Target, a bacterial antibiotic biosynthesis monooxygenase: MIARTWRGATRARDAEEYLAYLHATGLPGYGATPGNRGVLALRRLEGDRAEFLLVTLWDSLEAIRRFAGDDVERAVFYPEDDRFLVAREERVSHYEVVFRGEGPGS

Starting antibody Fv: VH: EVQLVESGGGLVQPGGSLRLSCAASGFTLSYFWIHWVRQAPGKGLEWVASINDFVGVISYADSVKGRFTISADTSKNTAYLQMNSLRAEDTAVYYCAREPPEKPRYSNPPLNEDYWGQGTLVTVSS VL: DIQMTQSPSSLSASVGDRVTITCRASQSIGDFLAWYQQKPGKAPKLLIYSATSLESGVPSRFSGSRSGTDFTLTISSLQPEDFATYYCQQFNYKTYRVTFGQGTKVEIK

Computed backbone of the complex, before any changes:
């Protein structure tokens, strides 16, 4: 199992609209991709910025290629991302998942 | 083969209730934006409600809010429209449809599968 | 809600004519704009998605374009099977609400 991470930031005032845009674009896009095993969208407000960390779980690099194309480390962007993002990773990181536990409330 | 099939339409008196179903095959319904859209005889298309179960969002047209409930059952791969307090103006063919995906800037995921069901007729008449 | 103003509401044209249908959004919506064709008694059929992308199996005489909040469907050379009603559809990502244009009926002259 592979974790794919992406970081970006908006201005704080754009945080809610950017999250709404993600609900219409990337978030369902992950879930609809065969081999995706989960999505976490994390946000932290830091002064005038909202920092976003997307952590997605995948069966394999092949599954990631279905989402991201042949250059698997290239971040996937949608047309309005340029308007929201004041900072962004152009290339993502991939990690081998070496442990994953479920909490007792699930 | 991607397919959507509506069912549950029929004749009902004003104030009555009906439950419409939209059964999906060839894709996992809960990951997509699913719309209910209606068309009264001789009229244009009117959006009714939307759901994306994966992102946990539901929206309604003002004309049906409070009377209609959209839902999805992942285990049956089916969306529903519960219609209560029906009125004559709710008479229409009801379609379910999958939203066409927004195209990302780089070539990658499979696109070009937008599907509408065949529609189911709801008649609200005394 | 975003208003979608579709024009014209109807038109008459001959086979071979160039036909242009316009939808104007009351505010910016990105590229969440689709064009549908509907024939009597049938479900709508997708022609264009993401404002400019041609759906698989749709003839190349159909094209979509955008200029700001103005969206255009063009049929370069009208064919007998193109006599139908056309709708634009917009998905508002800020509210998750959908709006259709009122439709354009294309009739044979």
């Amino acid at each position: 199992m592979i974790a794919r991470t992406w970081r970006g930031a908006t201005r704080a005032r754009d945080a809610e609209e950017y999250l709404a845009y993600l609900h219409a674009t990337g978030l369902p896009g992950y879930g609809a991709t065969p081999g995706n095993r989960g999505v976490l969208a994390l946000r932290r407000l830091e002064g005038d910025r909202a920092e976003f960390l997307l952590v997605t779980l995948w069966d394999s690099l092949e599954a990631i290629r279905r989402f991201a194309g042949d250059d698997v480390e290239r971040a996937v962007f949608y047309p309005e991302d340029d308007r929201f993002l004041v900072a962004r990773e152009e290339r993502v990181s991939h990690y081998e998942v070496v442990f994953r536990g479920e909490g007792p409330g699930s | 083969e991607v397919q959507l099939v509506e069912s549950g339409g029929g004749l009902v008196q004003p104030g009555g209730s009906l439950r419409l179903s939209c059964a999906a095959s060839g894709f996992t319904l809960s990951y997509f934006w699913i719309h209910w859209v209606r068309q009264a005889p001789g009229k244009g298309l009117e959006w009714v409600a939307s759901i994306n179960d994966f992102v946990g969002v539901i929206s309604y047209a003002d004309s049906v809010k409070g009377r209609f409930t959209i839902s999805a059952d992942t285990s049956k791969n089916t969306a529903y429209l519960q219609m209560n307090s029906l009125r004559a103006e709710d008479t229409a063919v009801y379609y379910c449809a999958r939203e066409p995906p927004e195209k990302p800037r780089y070539s990658n995921p499979p696109l070009n599968e937008d599907y509408w069901g065949q529609g189911t007729l709801v008649t609200v008449s005394s | 809600d975003i208003q979608m103003t579709q024009s014209p509401s109807s038109l008459s044209a001959s086979v071979g004519d160039r036909v242009t249908i316009t939808c104007r959004a009351s505010q910016s919506i990105g590229d969440f704009l689709a064009w549908y064709q509907q024939k009597p008694g049938k479900a709508p059929k997708l022609l264009i998605y993401s404002a400019t992308s041609l759906e698989s199996g749709v003839p190349s005489r159909f094209s979509g374009s955008r200029s700001g909040t103005d969206f255009t469907l063009t049929i370069s050379s009208l064919q007998p099977e193109d006599f139908a009603t056309y709708y634009c559809q917009q998905f508002n990502y800020k509210t998750y609400r959908v709006t259709f244009g009122q439709g354009t009926k294309v009739e044979i002259k």

The site combined a largely helical stretch of the target, around Glu17 to Ala32, with a loop and helix running from Arg74 to Phe84. It offered small alanine and glycine surfaces, several aromatic rings and a scattering of charges. Residues are numbered sequentially along each chain, not by an antibody scheme. None of these antibodies was made or assayed, so every structure and outcome here is a prediction.

## Design 1

Heavy-chain arginine 105 went to tyrosine, and light-chain phenylalanine 32 to tyrosine. The arginine had formed a salt bridge with target Asp82 and a backbone hydrogen bond with Phe77, while lying near the like-charged Arg88. The phenylalanine had rested on target Tyr21, Ala24 and Thr25.

Predicted binding was far weaker, and the starting antibody remained the working design. The variant could not be placed reliably on the target. Losing the salt bridge was a plausible cause, but the two substitutions were not separated.

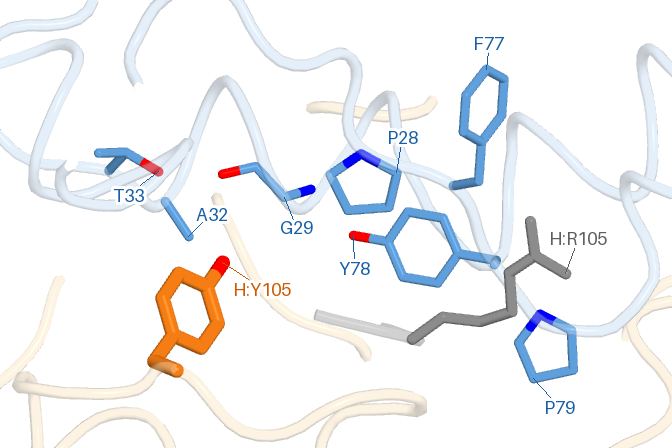
Heavy-chain arginine 105 (gray) to tyrosine (orange), overlaid on the earlier pose, with target residues including Phe77, Tyr78 and Pro79 in blue. These views use one predicted model apiece and draw its polar contacts as dashes; the description keeps to bonds found in a majority of the models.

## Design 2

Light-chain tyrosine 93 was changed to histidine. The tyrosine had hydrogen-bonded to target Glu17 and Arg83 and packed against Glu17, Ala20, Tyr21 and Phe84.

This was a much poorer predicted binder and was set aside. No dependable pose emerged, but the shorter, more polar histidine probably could not both fill that space and reach the same hydrogen-bond partners.

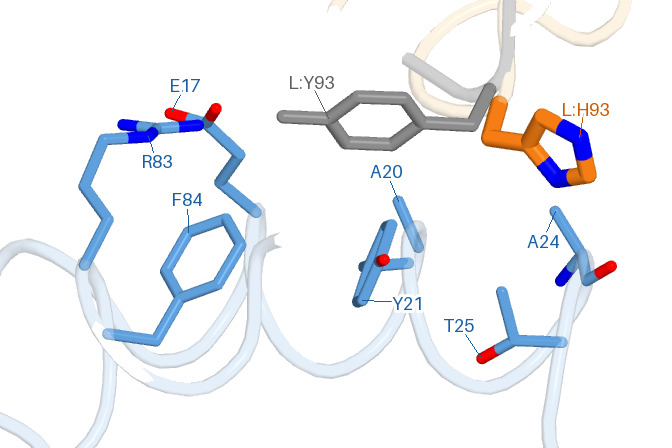
Light-chain tyrosine 93 to histidine, overlaid on the earlier pose near target Glu17, Tyr21, Arg83 and Phe84.

## Design 3

Two heavy-chain substitutions came together: phenylalanine 54 to tryptophan and glutamate 102 to glutamine. The phenylalanine had touched target Leu27, Pro28 and Gly31, and the glutamate target Thr25 and Tyr78.

Predicted binding was stronger, and this became the working design. The tryptophan lay against target Val39 instead, while the glutamine kept the glutamate's contacts. The larger ring's reach may have helped, as may removing a negative charge near a target segment bearing Glu80 and Asp82.

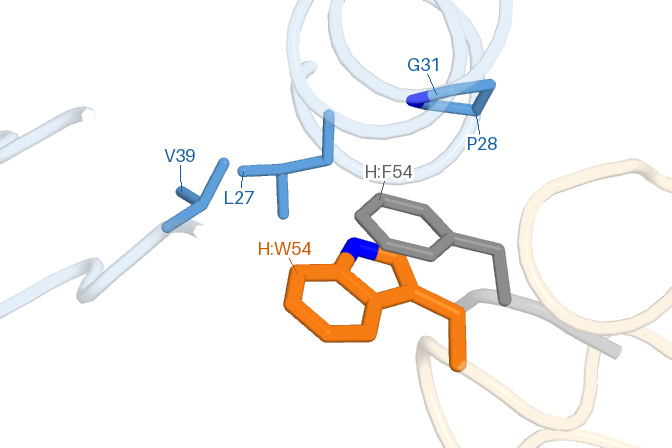
Heavy-chain phenylalanine 54 to tryptophan, with target Leu27, Pro28, Gly31 and Val39.

## Design 4

Heavy-chain tryptophan 54 went to isoleucine, and heavy-chain proline 104 to leucine. The tryptophan had contacted target Val39, and the proline target Val76 and Tyr78.

The result was a far poorer predicted binder, so neither was kept. The isoleucine found no stable contact, whereas the leucine retained the proline's partners. Isoleucine may have been too short, and replacing the rigid proline may have loosened CDR-H3.

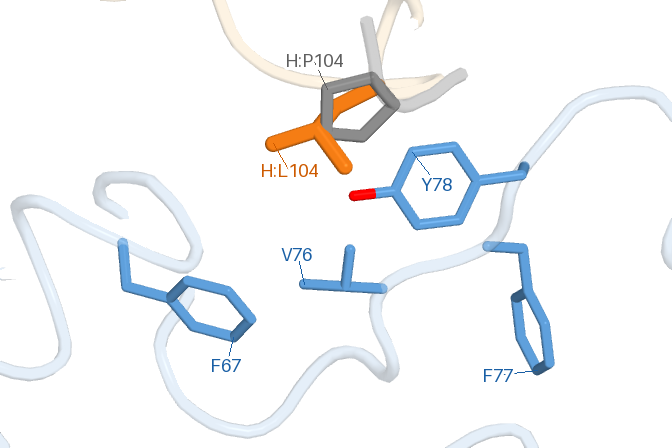
Heavy-chain proline 104 to leucine, with target Val76, Phe77 and Tyr78.

## Design 5

Light-chain aspartate 31 to arginine was paired with light-chain tyrosine 93 to histidine. The aspartate had only grazed target Pro79, while the tyrosine still linked target Glu17 and Arg83 and touched Ala20, Tyr21 and Phe84.

Predicted binding was weaker, and the working design stood. The arginine settled against target Pro79, but the histidine touched only Tyr21. The lost hydrogen bonds and packing supported the explanation offered for design 2.

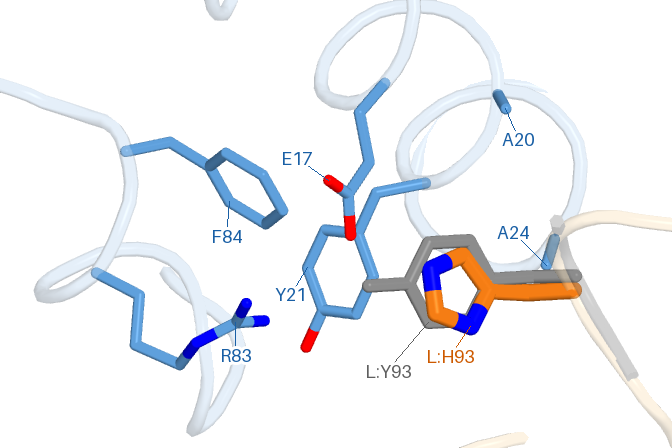
Light-chain tyrosine 93 to histidine, with target Glu17, Ala20, Tyr21, Arg83 and Phe84.

## Design 6

Heavy-chain tyrosine 31 and proline 104 each went to leucine. The tyrosine had lain against target Gly31, and the proline against target Val76 and Tyr78.

With much weaker predicted binding, the pair was dropped. Heavy-chain Leu31 touched target Gly31 and Ala32, heavy-chain Leu104 kept the proline's partners, and light-chain Arg66 gained a salt bridge to target Glu80. These contacts did not explain the loss. Leucine at 104 was shared with design 4, hinting that the proline shaped the loop, though it was never changed alone.

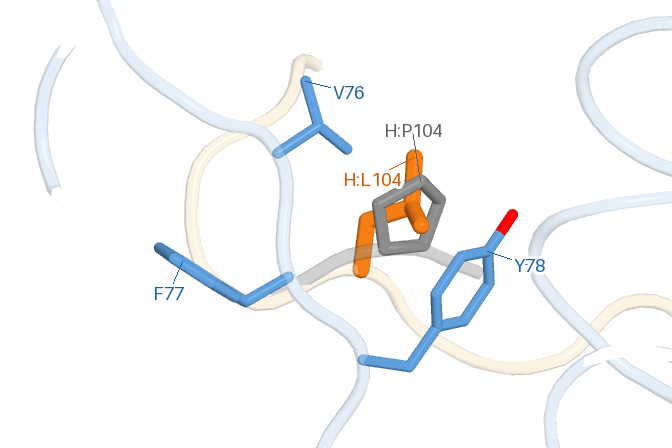
Heavy-chain proline 104 to leucine, beside target Val76, Phe77 and Tyr78.

## Design 7

Heavy-chain tyrosine 31 went to glycine, and light-chain glycine 30 to serine. The tyrosine had rested on target Gly31, and the light-chain glycine had scarcely reached target Glu80.

This was a better predicted binder, and both substitutions entered the working design. The serine packed against target Glu80 and hydrogen-bonded to it. The new glycine only brushed target Pro28, Gly31 and Ala32, while heavy-chain Trp54 gained contact with target Tyr30. The added hydroxyl, the removal of a bulky ring, or both could have been responsible.

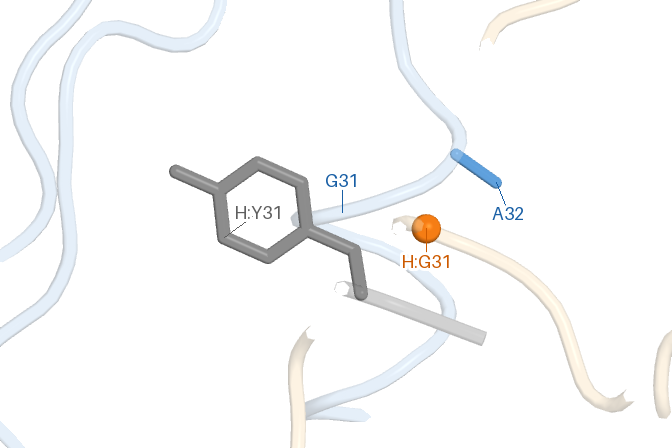
Heavy-chain tyrosine 31 to glycine, with target Gly31 and Ala32.

## Design 8

The substitutions were heavy-chain valine 55 to threonine and light-chain tyrosine 96 to histidine. Both old residues had touched target His23, and the valine also target Leu27 and Pro28.

Predicted binding weakened, and neither was retained. The threonine kept only target His23, and the new histidine had no lasting contact. Heavy-chain Trp54 lost its hydrogen bond to the target Leu27 backbone and its packing with target Tyr30 and Gly31. Heavy-chain Phe32 and Leu111 picked up target Gly31 and Pro34, respectively. The more polar replacements seemed to suit this partly hydrophobic surface less well.

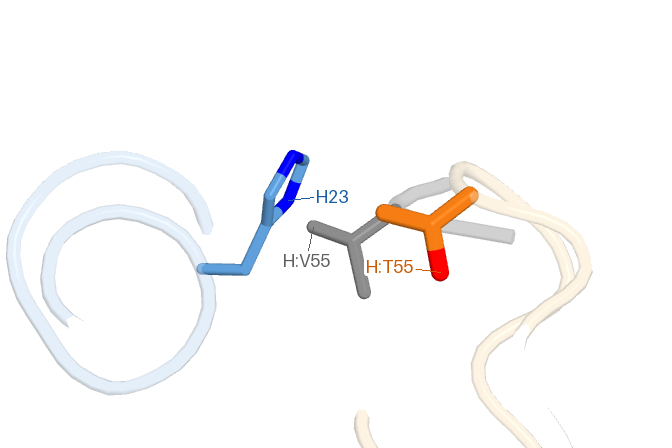
Heavy-chain valine 55 to threonine near target His23, with the old binder overlaid on the new pose.

## Design 9

Heavy-chain glutamate 99, which had no persistent contact with the target, was changed to isoleucine.

Predicted binding strengthened, making this the working design. The isoleucine had no persistent contact either, but the interface shifted. Heavy-chain Trp33 gained packing and a backbone hydrogen bond at target Ala24, and heavy-chain Asn52 met target Pro28. Heavy-chain Trp54, Gln102 and Pro104 let go of target Tyr30, Tyr78 and Val76, respectively. The benefit was presumably indirect, perhaps from a hydrophobic residue at the base of CDR-H3 resettling the nearby loops.

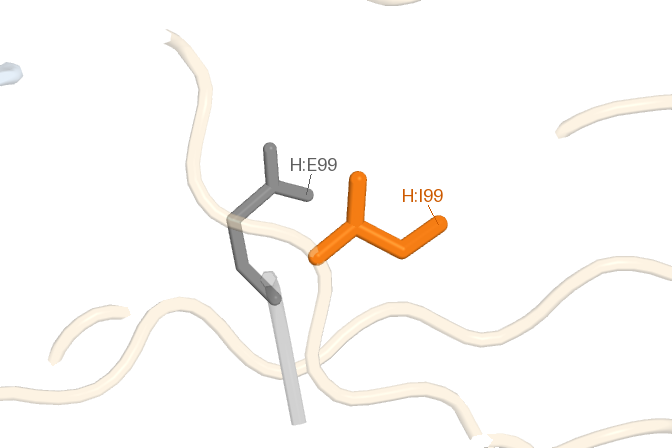
Heavy-chain glutamate 99 to isoleucine, with no target residue near enough to draw.

## Design 10

Heavy-chain arginine 105 went to lysine. The arginine had packed against target Phe77, shared a backbone hydrogen bond with it, and formed a salt bridge with Asp82.

Predicted binding was essentially unchanged, and the arginine stayed. Lysine reproduced all of those interactions, although it lay near target Arg88. Either long, positive side chain appeared able to serve Asp82.

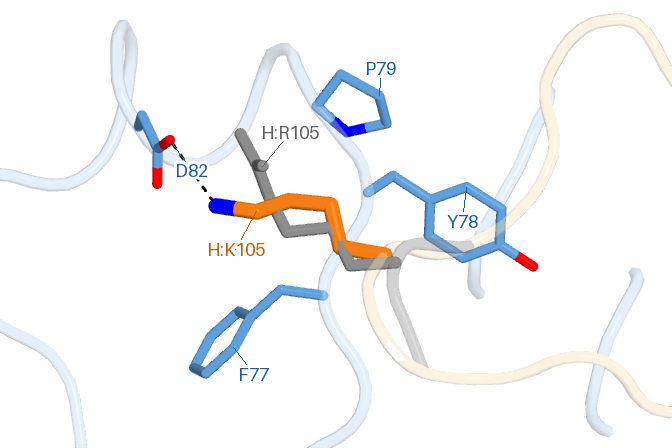
Heavy-chain arginine 105 to lysine, with target Phe77, Tyr78, Pro79 and Asp82.

## Design 11

Heavy-chain proline 101 to aspartate was combined with heavy-chain arginine 105 to lysine. The proline had sat against target Ala24, and the arginine had engaged target Phe77 and Asp82.

The combination was a poorer predicted binder and was not carried forward. The aspartate made no stable contact. The lysine kept the salt bridge and backbone bond while packing against target Tyr78, and heavy-chain Pro104 regained target Val76. Since lysine alone had been neutral, the aspartate was the likely cause, trading the Ala24 contact for a charge with no partner on the target.

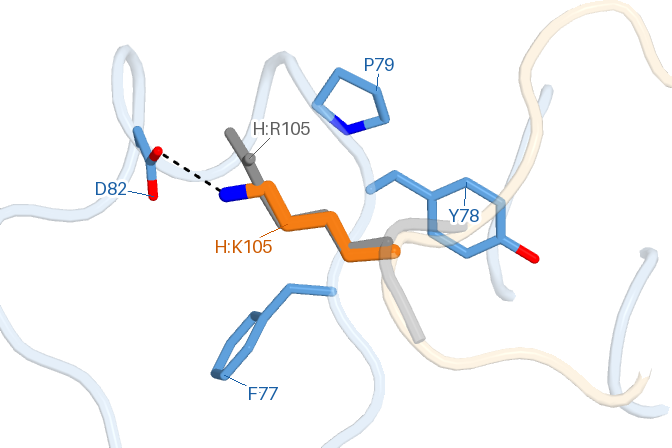
Heavy-chain arginine 105 to lysine, beside target Phe77, Tyr78, Pro79 and Asp82.

## Design 12

Heavy-chain glutamine 102 went to leucine. In the working design, the glutamine had hydrogen-bonded to target Tyr21 and touched Pro79.

Predicted binding was weaker, so the glutamine remained. Leucine packed against target Tyr21 and Thr25, but its side chain could not hydrogen-bond. Target Ala24 also lost its backbone bond to heavy-chain Trp33 and its contact with light-chain Tyr96. Hydrophobic packing apparently did not repay these losses.

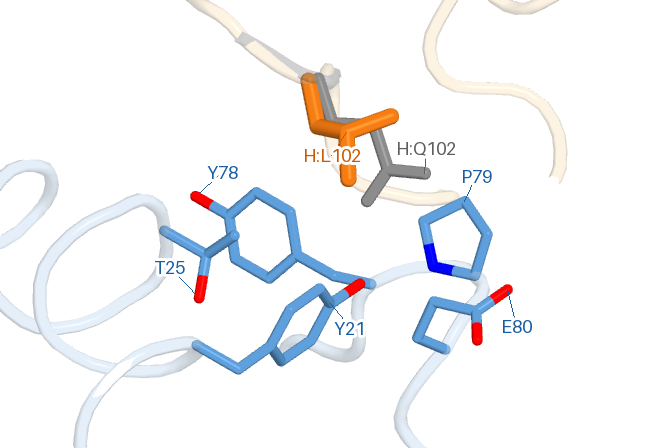
Heavy-chain glutamine 102 to leucine, with target Tyr21, Thr25 and Pro79.

## Design 13

Heavy-chain asparagine 112, which had not consistently touched the target, was changed to arginine.

This was about as good a predicted binder as the working design, which was retained. The arginine also found no target partner, probably explaining its small effect. Elsewhere, packing against target Glu80 passed from light-chain Phe32 to light-chain Ser30.

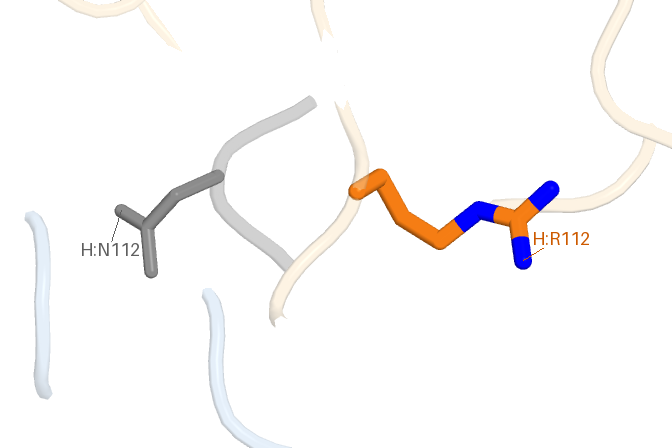
Heavy-chain asparagine 112 to arginine, with the old binder overlaid on the new pose and no target residue near enough to draw.

## Design 14

Heavy-chain serine 30 went to methionine, and heavy-chain proline 101 to threonine. The serine had skimmed target Gly31 and Ala32, and the proline had rested on target Ala24.

Predicted binding held about level, and neither was adopted. The methionine made no lasting contact, while the threonine hydrogen-bonded to the target Ala24 backbone. That bond may have stood in for the proline's packing.

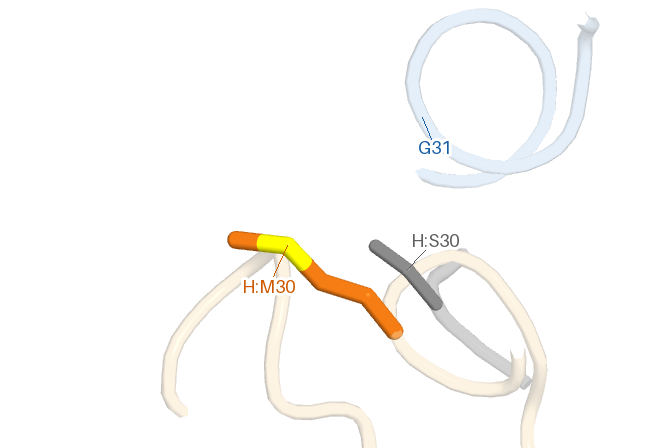
Heavy-chain serine 30 to methionine, with target Gly31.

## The resulting antibody

Design 9 was the best overall, with far stronger predicted binding than the start. Its heavy-chain substitutions were tyrosine 31 to glycine, phenylalanine 54 to tryptophan, glutamate 99 to isoleucine and glutamate 102 to glutamine, joined by light-chain glycine 30 to serine.

Final sequence: VH: EVQLVESGGGLVQPGGSLRLSCAASGFTLSGFWIHWVRQAPGKGLEWVASINDWVGVISYADSVKGRFTISADTSKNTAYLQMNSLRAEDTAVYYCARIPPQKPRYSNPPLNEDYWGQGTLVTVSS VL: DIQMTQSPSSLSASVGDRVTITCRASQSISDFLAWYQQKPGKAPKLLIYSATSLESGVPSRFSGSRSGTDFTLTISSLQPEDFATYYCQQFNYKTYRVTFGQGTKVEIK

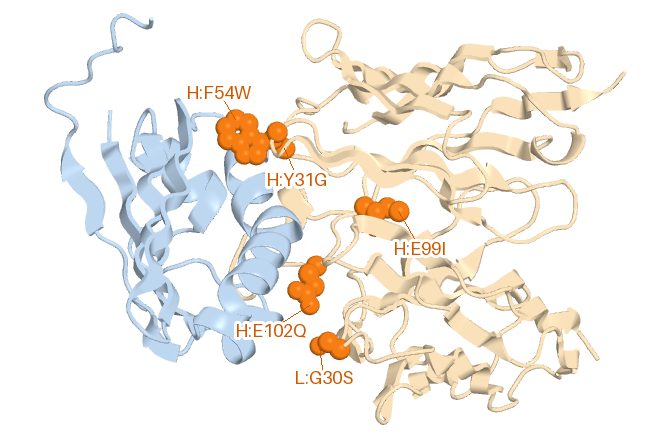
The final complex, with the target pale blue, the binder pale orange and the side chains that differ from the start as orange spheres.

## What the predictions favored

Along the target's helical stretch, the confidently modelled interface favored aromatic and hydrophobic side chains. Light-chain Tyr93 had the clearest support, covering target Ala20, Tyr21 and Phe84 while hydrogen-bonding to Glu17 and Arg83. Heavy-chain Trp54 and Val55 together covered target His23, Leu27, Pro28, Gly31 and Val39. Heavy-chain Trp33 and Pro101 and light-chain Tyr96 gathered around target Ala24.

Polar residues were favored where they had specific partners: glutamine at heavy-chain 102 for target Tyr21, arginine or lysine at heavy-chain 105 for target Asp82, and serine at light-chain 30 for target Glu80, though the serine was only tried alongside heavy-chain Gly31. Away from direct contact, isoleucine was preferred to glutamate at heavy-chain 99.

The predictions argued against histidine at light-chain 93, leucine at heavy-chain 102 and probably aspartate at heavy-chain 101. Less certainly, because these came only in pairs, they discouraged replacing heavy-chain Pro104, removing the ring at heavy-chain 54 or the charge at heavy-chain 105, and making heavy-chain 55 or light-chain 96 more polar.